The target is a cupin domain protein from Bacillaceae, annotated as containing an (S)-ureidoglycine aminohydrolase domain. Its binding site lies mostly on β-strands, where aromatic and aliphatic side chains sit among charged ones, and extends into loops.

Target sequence: MAFVVKKISTQEFEQLGIDTWEPWENTTHKAPWKVEETESFYVLEGEVNITVGDTTYNVTENMLVSLPKGLVCIWDIPKYLKKVYKLNFEMD

The starting binder is a nanobody: QVQLVESGGGLVQPGGSLRLSCAASGFRFEDYKNLLMGWFRQAPGQGLEAVAAIDNDEGDIYYADSVKGRFTISRDNSKNTLYLQMNSLRAEDTAVYYCAASISYGGRSDDAEAYWGQGTLVTVSS

Predicted structure:
Amino acid sequence: MAFVVKKISTQEFEQLGIDTWEPWENTTHKAPWKVEETESFYVLEGEVNITVGDTTYNVTENMLVSLPKGLVCIWDIPKYLKKVYKLNFEMD
Amino acid sequence: QVQLVESGGGLVQPGGSLRLSCAASGFRFEDYKNLLMGWFRQAPGQGLEAVAAIDNDEGDIYYADSVKGRFTISRDNSKNTLYLQMNSLRAEDTAVYYCAASISYGGRSDDAEAYWGQGTLVTVSS
């Protein structure tokens, strides 16, 4: 699964079954992270900045992200993030 | 209490070399399977960039494309110290370099405890 960052519609949300995904939330947090299992997540509220190499992606509400296993990044929640996630999800 | 203390920064001419050290206390590198350690840098007016990292789980080493072949990350478990050997330095390597550690006690997700050093300044200038 490749690295993906995109805003999705309500129809895509329903078609992907995202309403069944696992909830997660946190406040201010900044950490280096190596993705141990491919993770797909969808932002319900707030934001996270994900830096891959020298590029920073600002991920906000209604965006879908897929992080491939082995990706090294910087995970930076400035204030608050509420997301749902699923490991090893295949996205066509 | 975990502490990471960087040293070895300074002023160097282009083409020169520096070796950064990060002395860790409060944990031992080999005690955690889910330990990621690395070097991260922030140039003036820029965001933070991952430079190099090494993990315990698979022993993989990561390098940013901009430093491959010039920088080498290593560690010495007996001294509980992480290193960055920087060769063939360029002006664009000028930055504050931070050591960081990420320990995942639960073994999954982005819940890892993160520890950051205070940084050491590297200036590459004629």
């Amino acid at each position: 699964m490749a690295f993906v960052v995109k805003k999705i519609s309500t129809q895509e949300f329903e078609q992907l079954g995202i309403d069944t995904w696992e909830p997660w939330e946190n406040t201010t947090h900044k950490a280096p992270w190596k993705v141990e299992e491919t993770e797909s997540f969808y932002v319900l509220e707030g934001e996270v900045n994900i830096t891959v190499g020298d590029t920073t992606y600002n991920v906000t509400e209604n965006m879908l992200v897929s992080l491939p296993k082995g990706l090294v990044c910087i995970w930076d929640i400035p204030k608050y993030l509420k997301k749902v996630y699923k490991l090893n999800f295949e996205m066509d | 209490q975990v502490q990471l203390v960087e040293s070895g920064g300074g002023l160097v001419q282009p083409g020169g070399s520096l070796r950064l050290s990060c002395a860790a206390s409060g944990f031992r590198f080999e005690d955690y399977k889910n330990l990621l350690m690395g070097w991260f840098r922030q140039a003036p007016g820029q965001g933070l960039e991952a430079v190099a990292a090494i993990d315990n789980d698979e022993g993989d080493i990561y390098y940013a494309d901009s430093v491959k072949g010039r920088f080498t990350i290593s560690r010495d478990n007996s001294k509980n110290t992480l290193y960055l050997q920087m060769n063939s330095l360029r002006a664009e390597d000028t930055a504050v370099y931070y050591c960081a550690a990420s320990i995942s006690y639960g073994g999954r997700s982005d819940d890892a405890e993160a520890y950051w050093g205070q940084g050491t300044l590297v200036t590459v200038s004629s």

All structures and binding outcomes here come from computation rather than measurement. Residues are numbered sequentially along each chain, not by an antibody scheme. Each design changes the best binder so far, called the incumbent, and is compared with it.

## Design 1: Position 110

Tyrosine goes in place of Asp110, a CDR3 residue that touches target Trp24, Trp33 and Trp75 and forms a salt bridge with Lys83, close to the like-charged Glu39. Predicted binding is about the same, so aspartate stays. Tyrosine keeps the tryptophan contacts and hydrogen-bonds to target Glu39 and Lys83, perhaps offsetting the lost salt bridge.

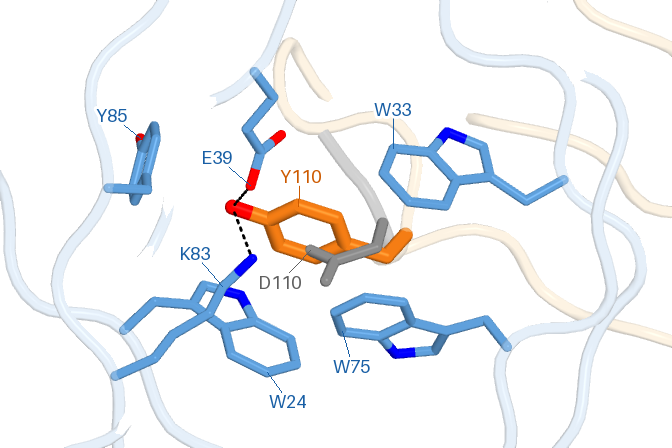
Tyrosine (orange) in place of Asp110 (gray), with target residues in blue, including Trp24, Trp33, Glu39 and Lys83. These views use one predicted model apiece and draw its polar contacts as dashes; the discussion ignores those that don't recur across predictions.

## Design 2: Position 36

In CDR1, Leu36 rests against target Pro32, Trp33 and Lys34. Tyrosine in its place brings a large predicted loss. The binder cannot be placed reliably, so contacts offer no explanation.

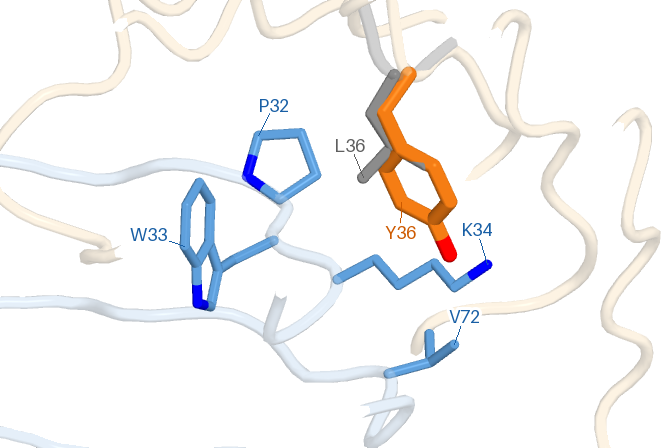
Tyrosine in place of Leu36, with target Pro32, Trp33, Lys34 and Val72.

## Design 3: Position 110

This design has serine in place of Asp110, beside the target's tryptophans and Lys83. The modelled interaction hardly changes, and the incumbent stands. Serine touches target Trp24 and hydrogen-bonds to Trp75, while binder Arg108 loses its bond to target Tyr85. The aspartate's charge appears dispensable.

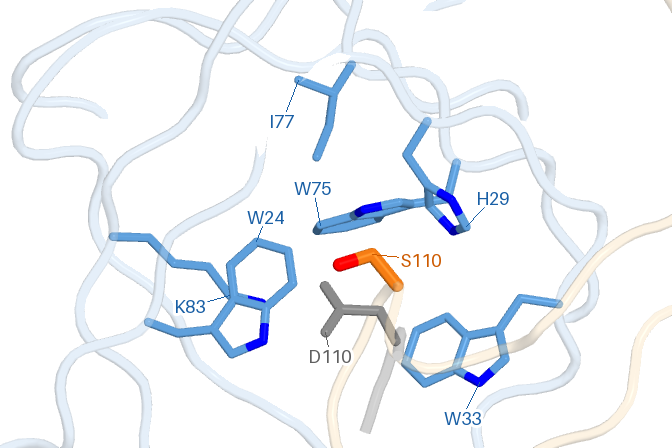
Serine in place of Asp110, with target Trp24, Trp33, Trp75 and Lys83.

## Design 4: Position 102

Ser102 in CDR3 lies against target Pro32 and hydrogen-bonds to its backbone. Methionine in its place is expected to hurt greatly. No dependable structure emerges, but methionine lacks the hydroxyl and may be too long to fit.

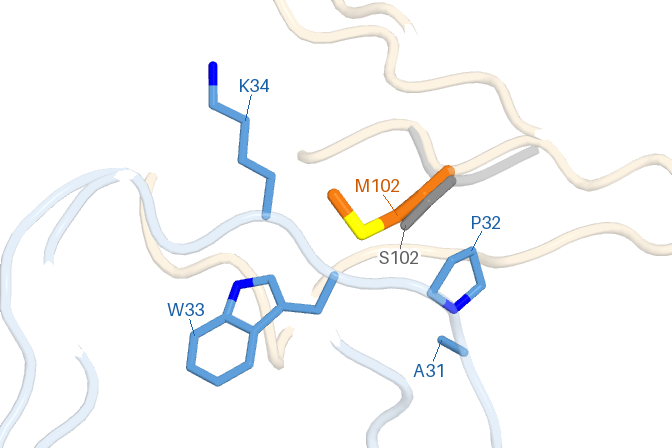
Methionine in place of Ser102, with target Ala31 through Lys34.

## Design 5: Position 36

Next comes phenylalanine in place of Leu36, over target Pro32, Trp33 and Lys34. The predicted gain is large, and this design becomes the incumbent. The ring keeps those contacts and also reaches target Val72, probably burying more nonpolar surface. Binder Glu49 also stops touching the like-charged target Asp54. Tyrosine's earlier loss therefore seems due to its hydroxyl rather than its ring.

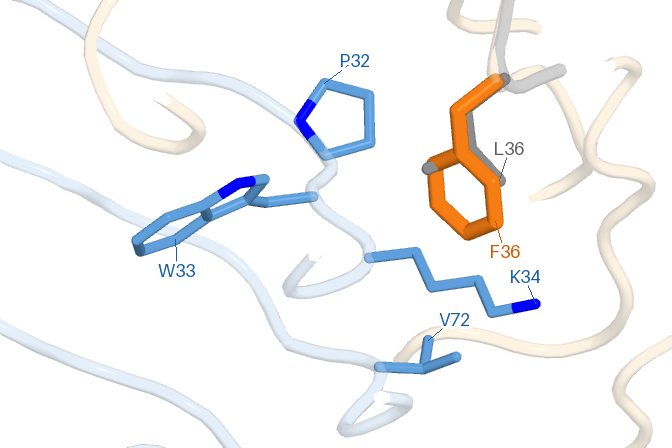
Phenylalanine in place of Leu36, with target Pro32, Trp33, Lys34 and Val72.

## Design 6: Position 55

Asp55 in CDR2 forms a salt bridge with target Lys34. Glutamine in its place is computed to be strongly unfavorable. It hydrogen-bonds to target Glu36 and the Lys34 backbone, but the salt bridge goes, and binder Trp116 loses its hold on target Lys30. The new bonds apparently cannot repay these losses.

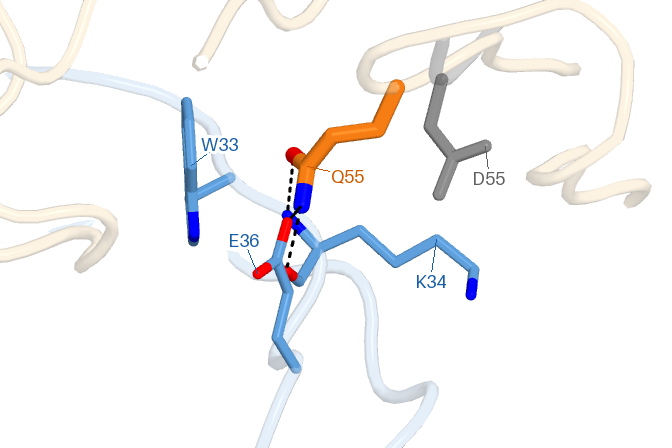
Glutamine in place of Asp55, with target Trp33, Lys34 and Glu36.

## Design 7: Position 55

Glycine in place of Asp55 removes the side chain paired with target Lys34. The modelled interaction gets much weaker. Glycine makes no lasting contact, again suggesting that the charge pair matters.

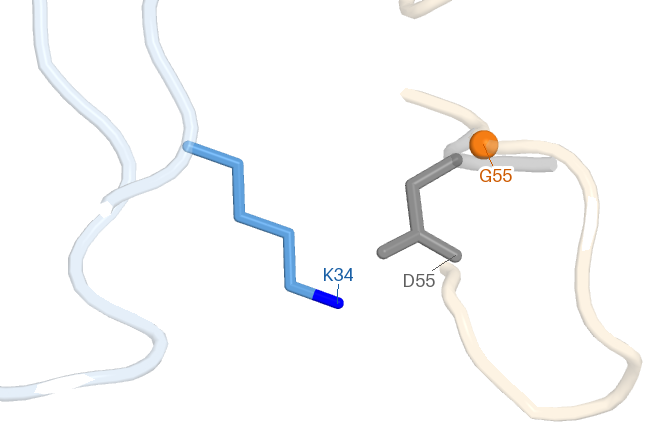
Glycine in place of Asp55, with target Lys34.

## Design 8: Position 62

Tyr62 in CDR2 leans on target Val72. With leucine in its place, the predicted loss is large. Leucine touches target Lys34 instead, and probably cannot cover the valine as the ring does.

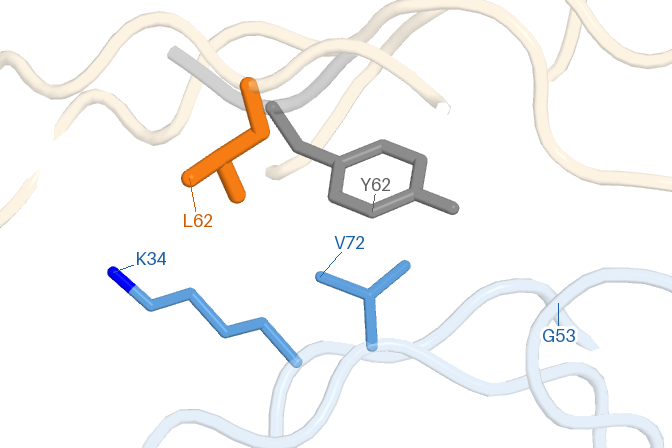
Leucine in place of Tyr62, with target Lys34, Gly53 and Val72.

## Design 9: Position 112

Leucine goes in place of Ala112, a CDR3 residue whose backbone hydrogen-bonds to target His29. The change is expected to help and is carried forward. The bond survives, and the longer side chain reaches target Ala31 and Trp33, likely filling unused space. Binder Ser109 also gains a hydrogen bond to target Lys83.

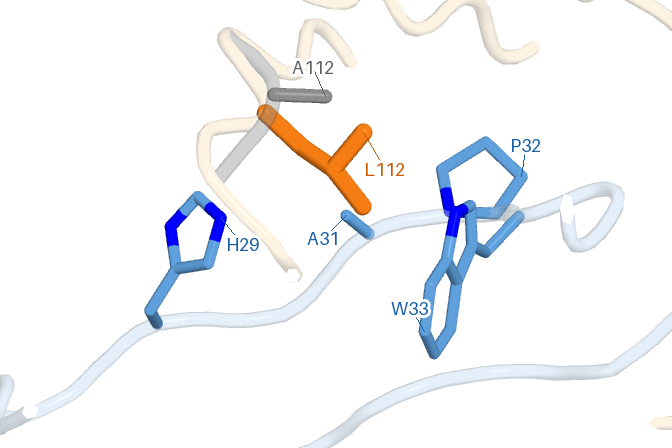
Leucine in place of Ala112, with target His29, Ala31, Pro32 and Trp33.

## Design 10: Positions 36 and 109

Leucines go in place of Phe36, which spans target Pro32 to Lys34 and Val72, and Ser109, which hydrogen-bonds to target Glu39 and Lys83. Together they bring a large predicted loss. Leu36 misses the valine, while Leu109 trades the hydrogen bonds for contact with the target's tryptophans. Design 5 suggests that losing phenylalanine contributes; the share of Leu109 is unknown.

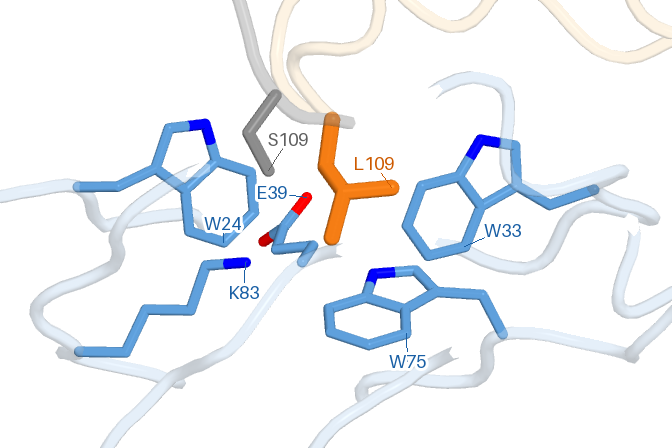
Leucine in place of Ser109, with the old binder overlaid on the new pose and target Trp24, Trp33, Glu39, Trp75 and Lys83.

## Design 11: Positions 55 and 114

This design has glutamate in place of Asp55, the partner of target Lys34, and tryptophan in place of CDR3's Ala114, which touches target Ala31. The pair is computed to be highly unfavorable. Glutamate keeps the salt bridge but approaches the acidic target Glu36. Tryptophan adds contacts along target His29 to Pro32, yet binder Leu112 loses its backbone bond. Repulsion, crowding or both could be responsible.

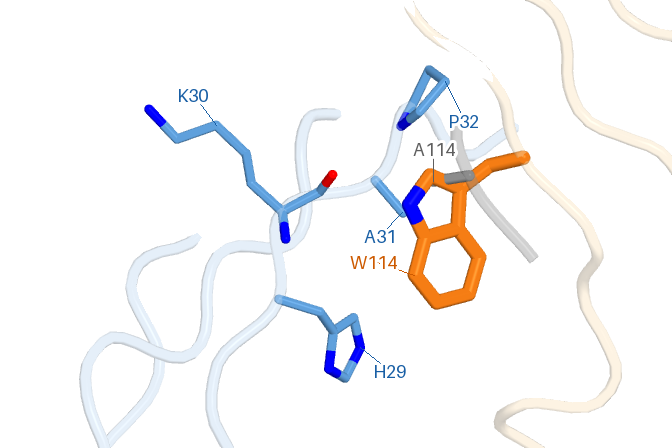
Tryptophan in place of Ala114, with target His29 through Pro32.

## Design 12: Position 62

Leucine again goes in place of Tyr62, the neighbor of target Val72, now in a binder carrying Leu112. The modelled interaction gets weaker. This time leucine touches both target Lys34 and Val72, so merely reaching the valine seems insufficient without the broad ring.

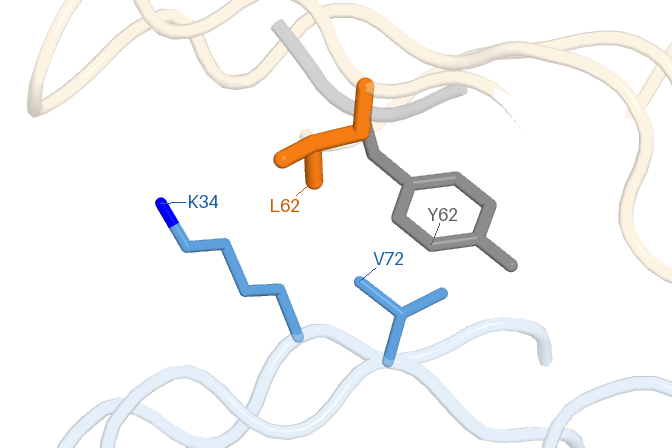
Leucine in place of Tyr62, with target Lys34 and Val72.

## Design 13: Position 57

Asp57 in CDR2 has no persistent target contact. Proline in its place is computed to be neutral and is not kept. It also stays clear of the target, and binder Glu58 loses its salt bridge to target Lys34 at no evident cost.

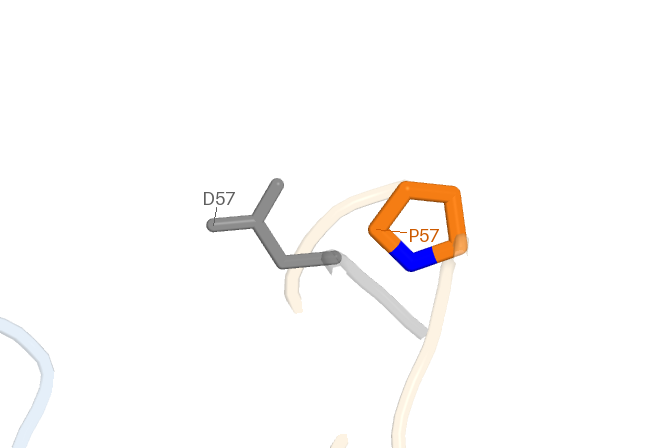
Proline in place of Asp57, with no target residue near enough to show.

## Design 14: Positions 102 and 109

Tyrosine goes in place of Ser102, which bonds to the target's Pro32 backbone, and isoleucine in place of Ser109, which bonds to target Glu39 and Lys83. The combination is expected to hurt badly. Tyrosine bonds to the target's Lys34 backbone instead, and isoleucine lies against target Trp33 and Trp75. Other contacts loosen, suggesting that the added bulk shifts CDR3, though neither change can be blamed alone.

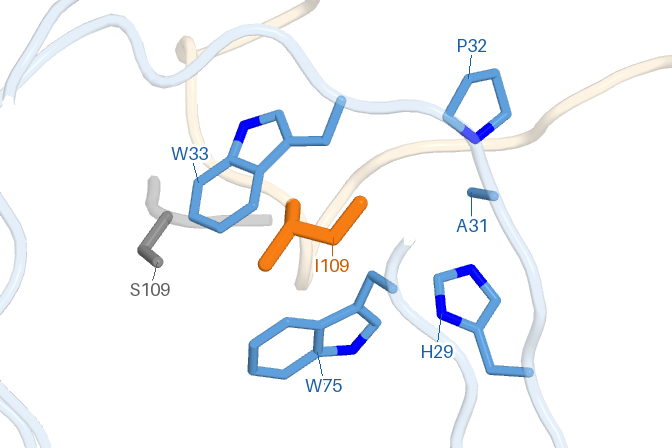
Isoleucine in place of Ser109, with the old binder overlaid on the new pose and target residues including Trp33 and Trp75.

## Design 15: Positions 57 and 110

Here alanine goes in place of the noncontacting Asp57, and serine in place of Asp110, which now touches only target Trp24. The result is a predicted gain, and both changes enter the incumbent. Serine meets target Trp33 and Trp75 and hydrogen-bonds to Lys83; alanine makes no stable contact. A small neutral residue may suit these aromatic surroundings, but serine alone was neutral in an earlier background, so the credit cannot be assigned.

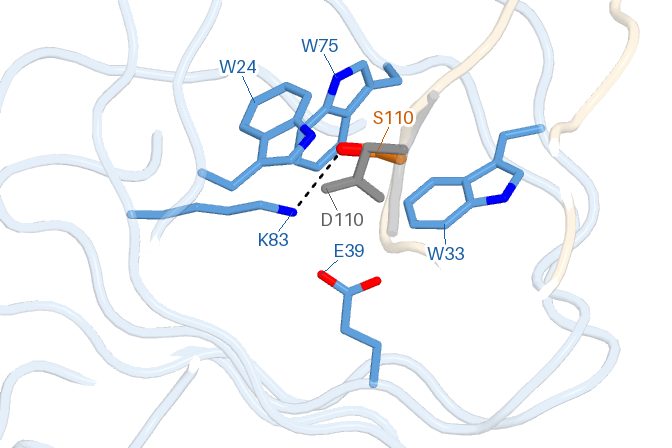
Serine in place of Asp110, with target Trp24, Trp33, Trp75 and Lys83.

## Design 16: Positions 36 and 62

Tyrosine in place of Phe36 and isoleucine in place of Tyr62 alter the rings touching target Val72. The pair is computed to be unfavorable. Tyr36 keeps phenylalanine's contacts, whereas Ile62 only grazes target Lys34 and Val72. Either the added hydroxyl or the missing ring could explain the loss.

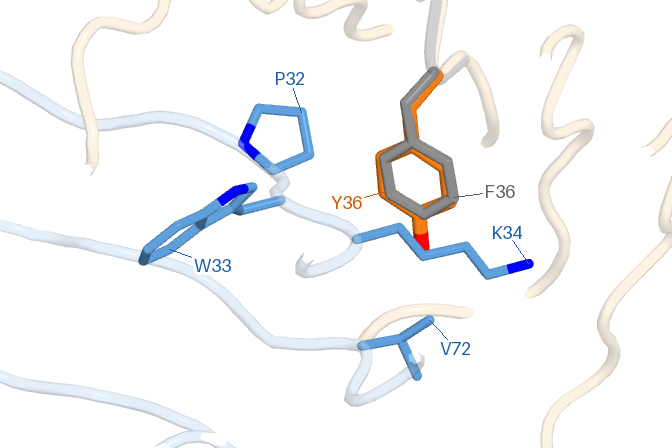
Tyrosine in place of Phe36, with target Pro32, Trp33, Lys34 and Val72.

## Design 17: Position 107

Gly107 in CDR3 brushes target Glu37 and Leu87. Serine in its place leaves predicted binding essentially level, so glycine stays. Serine only skims target Leu87, consistent with a peripheral position.

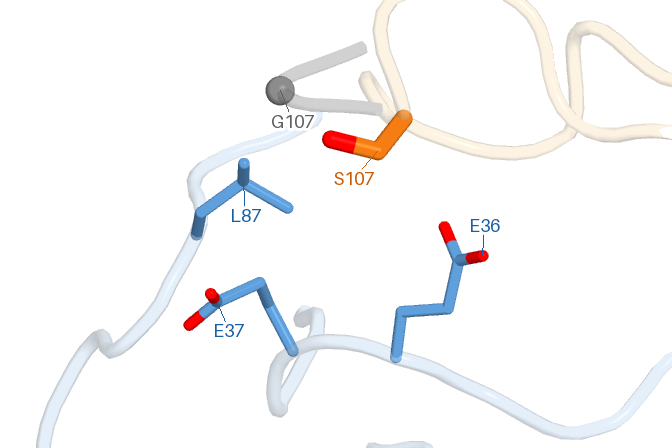
Serine in place of Gly107, with target Glu36, Glu37 and Leu87.

## Design 18: Positions 109 and 110

Leucine goes in place of Ser109, which contacts target Glu39, Lys83 and Tyr85, and aspartate in place of Ser110, which contacts target Trp33, Trp75 and Lys83. A predicted loss follows. Leucine takes over those tryptophans, and aspartate bonds to target Trp24 as binder Asp111 loses that bond. Giving up the serines' hydrogen bonds is a plausible cause.

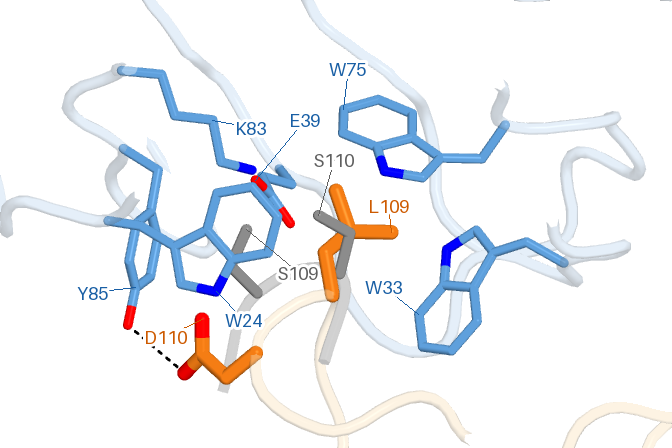
Leucine in place of Ser109 and aspartate in place of Ser110, with target Trp24, Trp33, Glu39, Trp75 and Lys83.

## Design 19: Position 106

Glutamine goes in place of Gly106, a CDR3 residue in faint contact with target Glu36. The change is expected to make little difference and is not kept. Glutamine only brushes target Glu36 and Glu37, probably too lightly to matter.

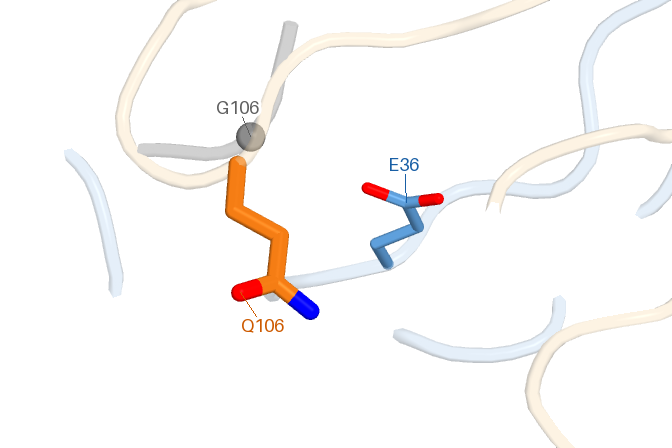
Glutamine in place of Gly106, with target Glu36.

## What this target wants

The best overall is design 15, a large predicted gain over the start. It carries phenylalanine in place of Leu36, alanine in place of Asp57, serine in place of Asp110 and leucine in place of Ala112.

Final sequence: QVQLVESGGGLVQPGGSLRLSCAASGFRFEDYKNLFMGWFRQAPGQGLEAVAAIDNAEGDIYYADSVKGRFTISRDNSKNTLYLQMNSLRAEDTAVYYCAASISYGGRSSDLEAYWGQGTLVTVSS

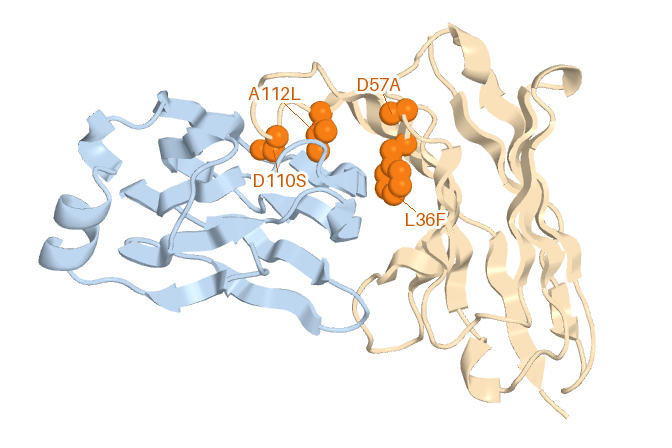
The final complex, with the target pale blue, the binder pale orange and side chains that differ from the start as orange spheres.

The predictions favor nonpolar cover over the target's Ala31 to Lys34 strand and nearby Val72, supplied by binder Phe36, Tyr62 and Leu112. The untested framework residues extend this surface: Phe40 and Leu48 meet target Ile74, and Trp116 lies along target Lys30 to Pro32.

Around that surface, the predictions favor short polar side chains. Binder Asp55 pairs with target Lys34, joined by binder Glu58 and Asp60, and binder Ser102 bonds to the target's Pro32 backbone. Binder Ser109 bonds to target Glu39 and Lys83, although the case for it, as for a small residue at 114, rests on combined changes. Binder position 110 accepts several side chains, with serine in the best design, while 57, 106 and 107 appear tolerant.

The predictions disfavor leucine or tyrosine at binder position 36, an aliphatic residue at 62, loss of the charge at 55, and bulk at 102 or, less certainly, 109. New contacts are most likely to help when they preserve the existing salt bridges and backbone hydrogen bonds along the central strand.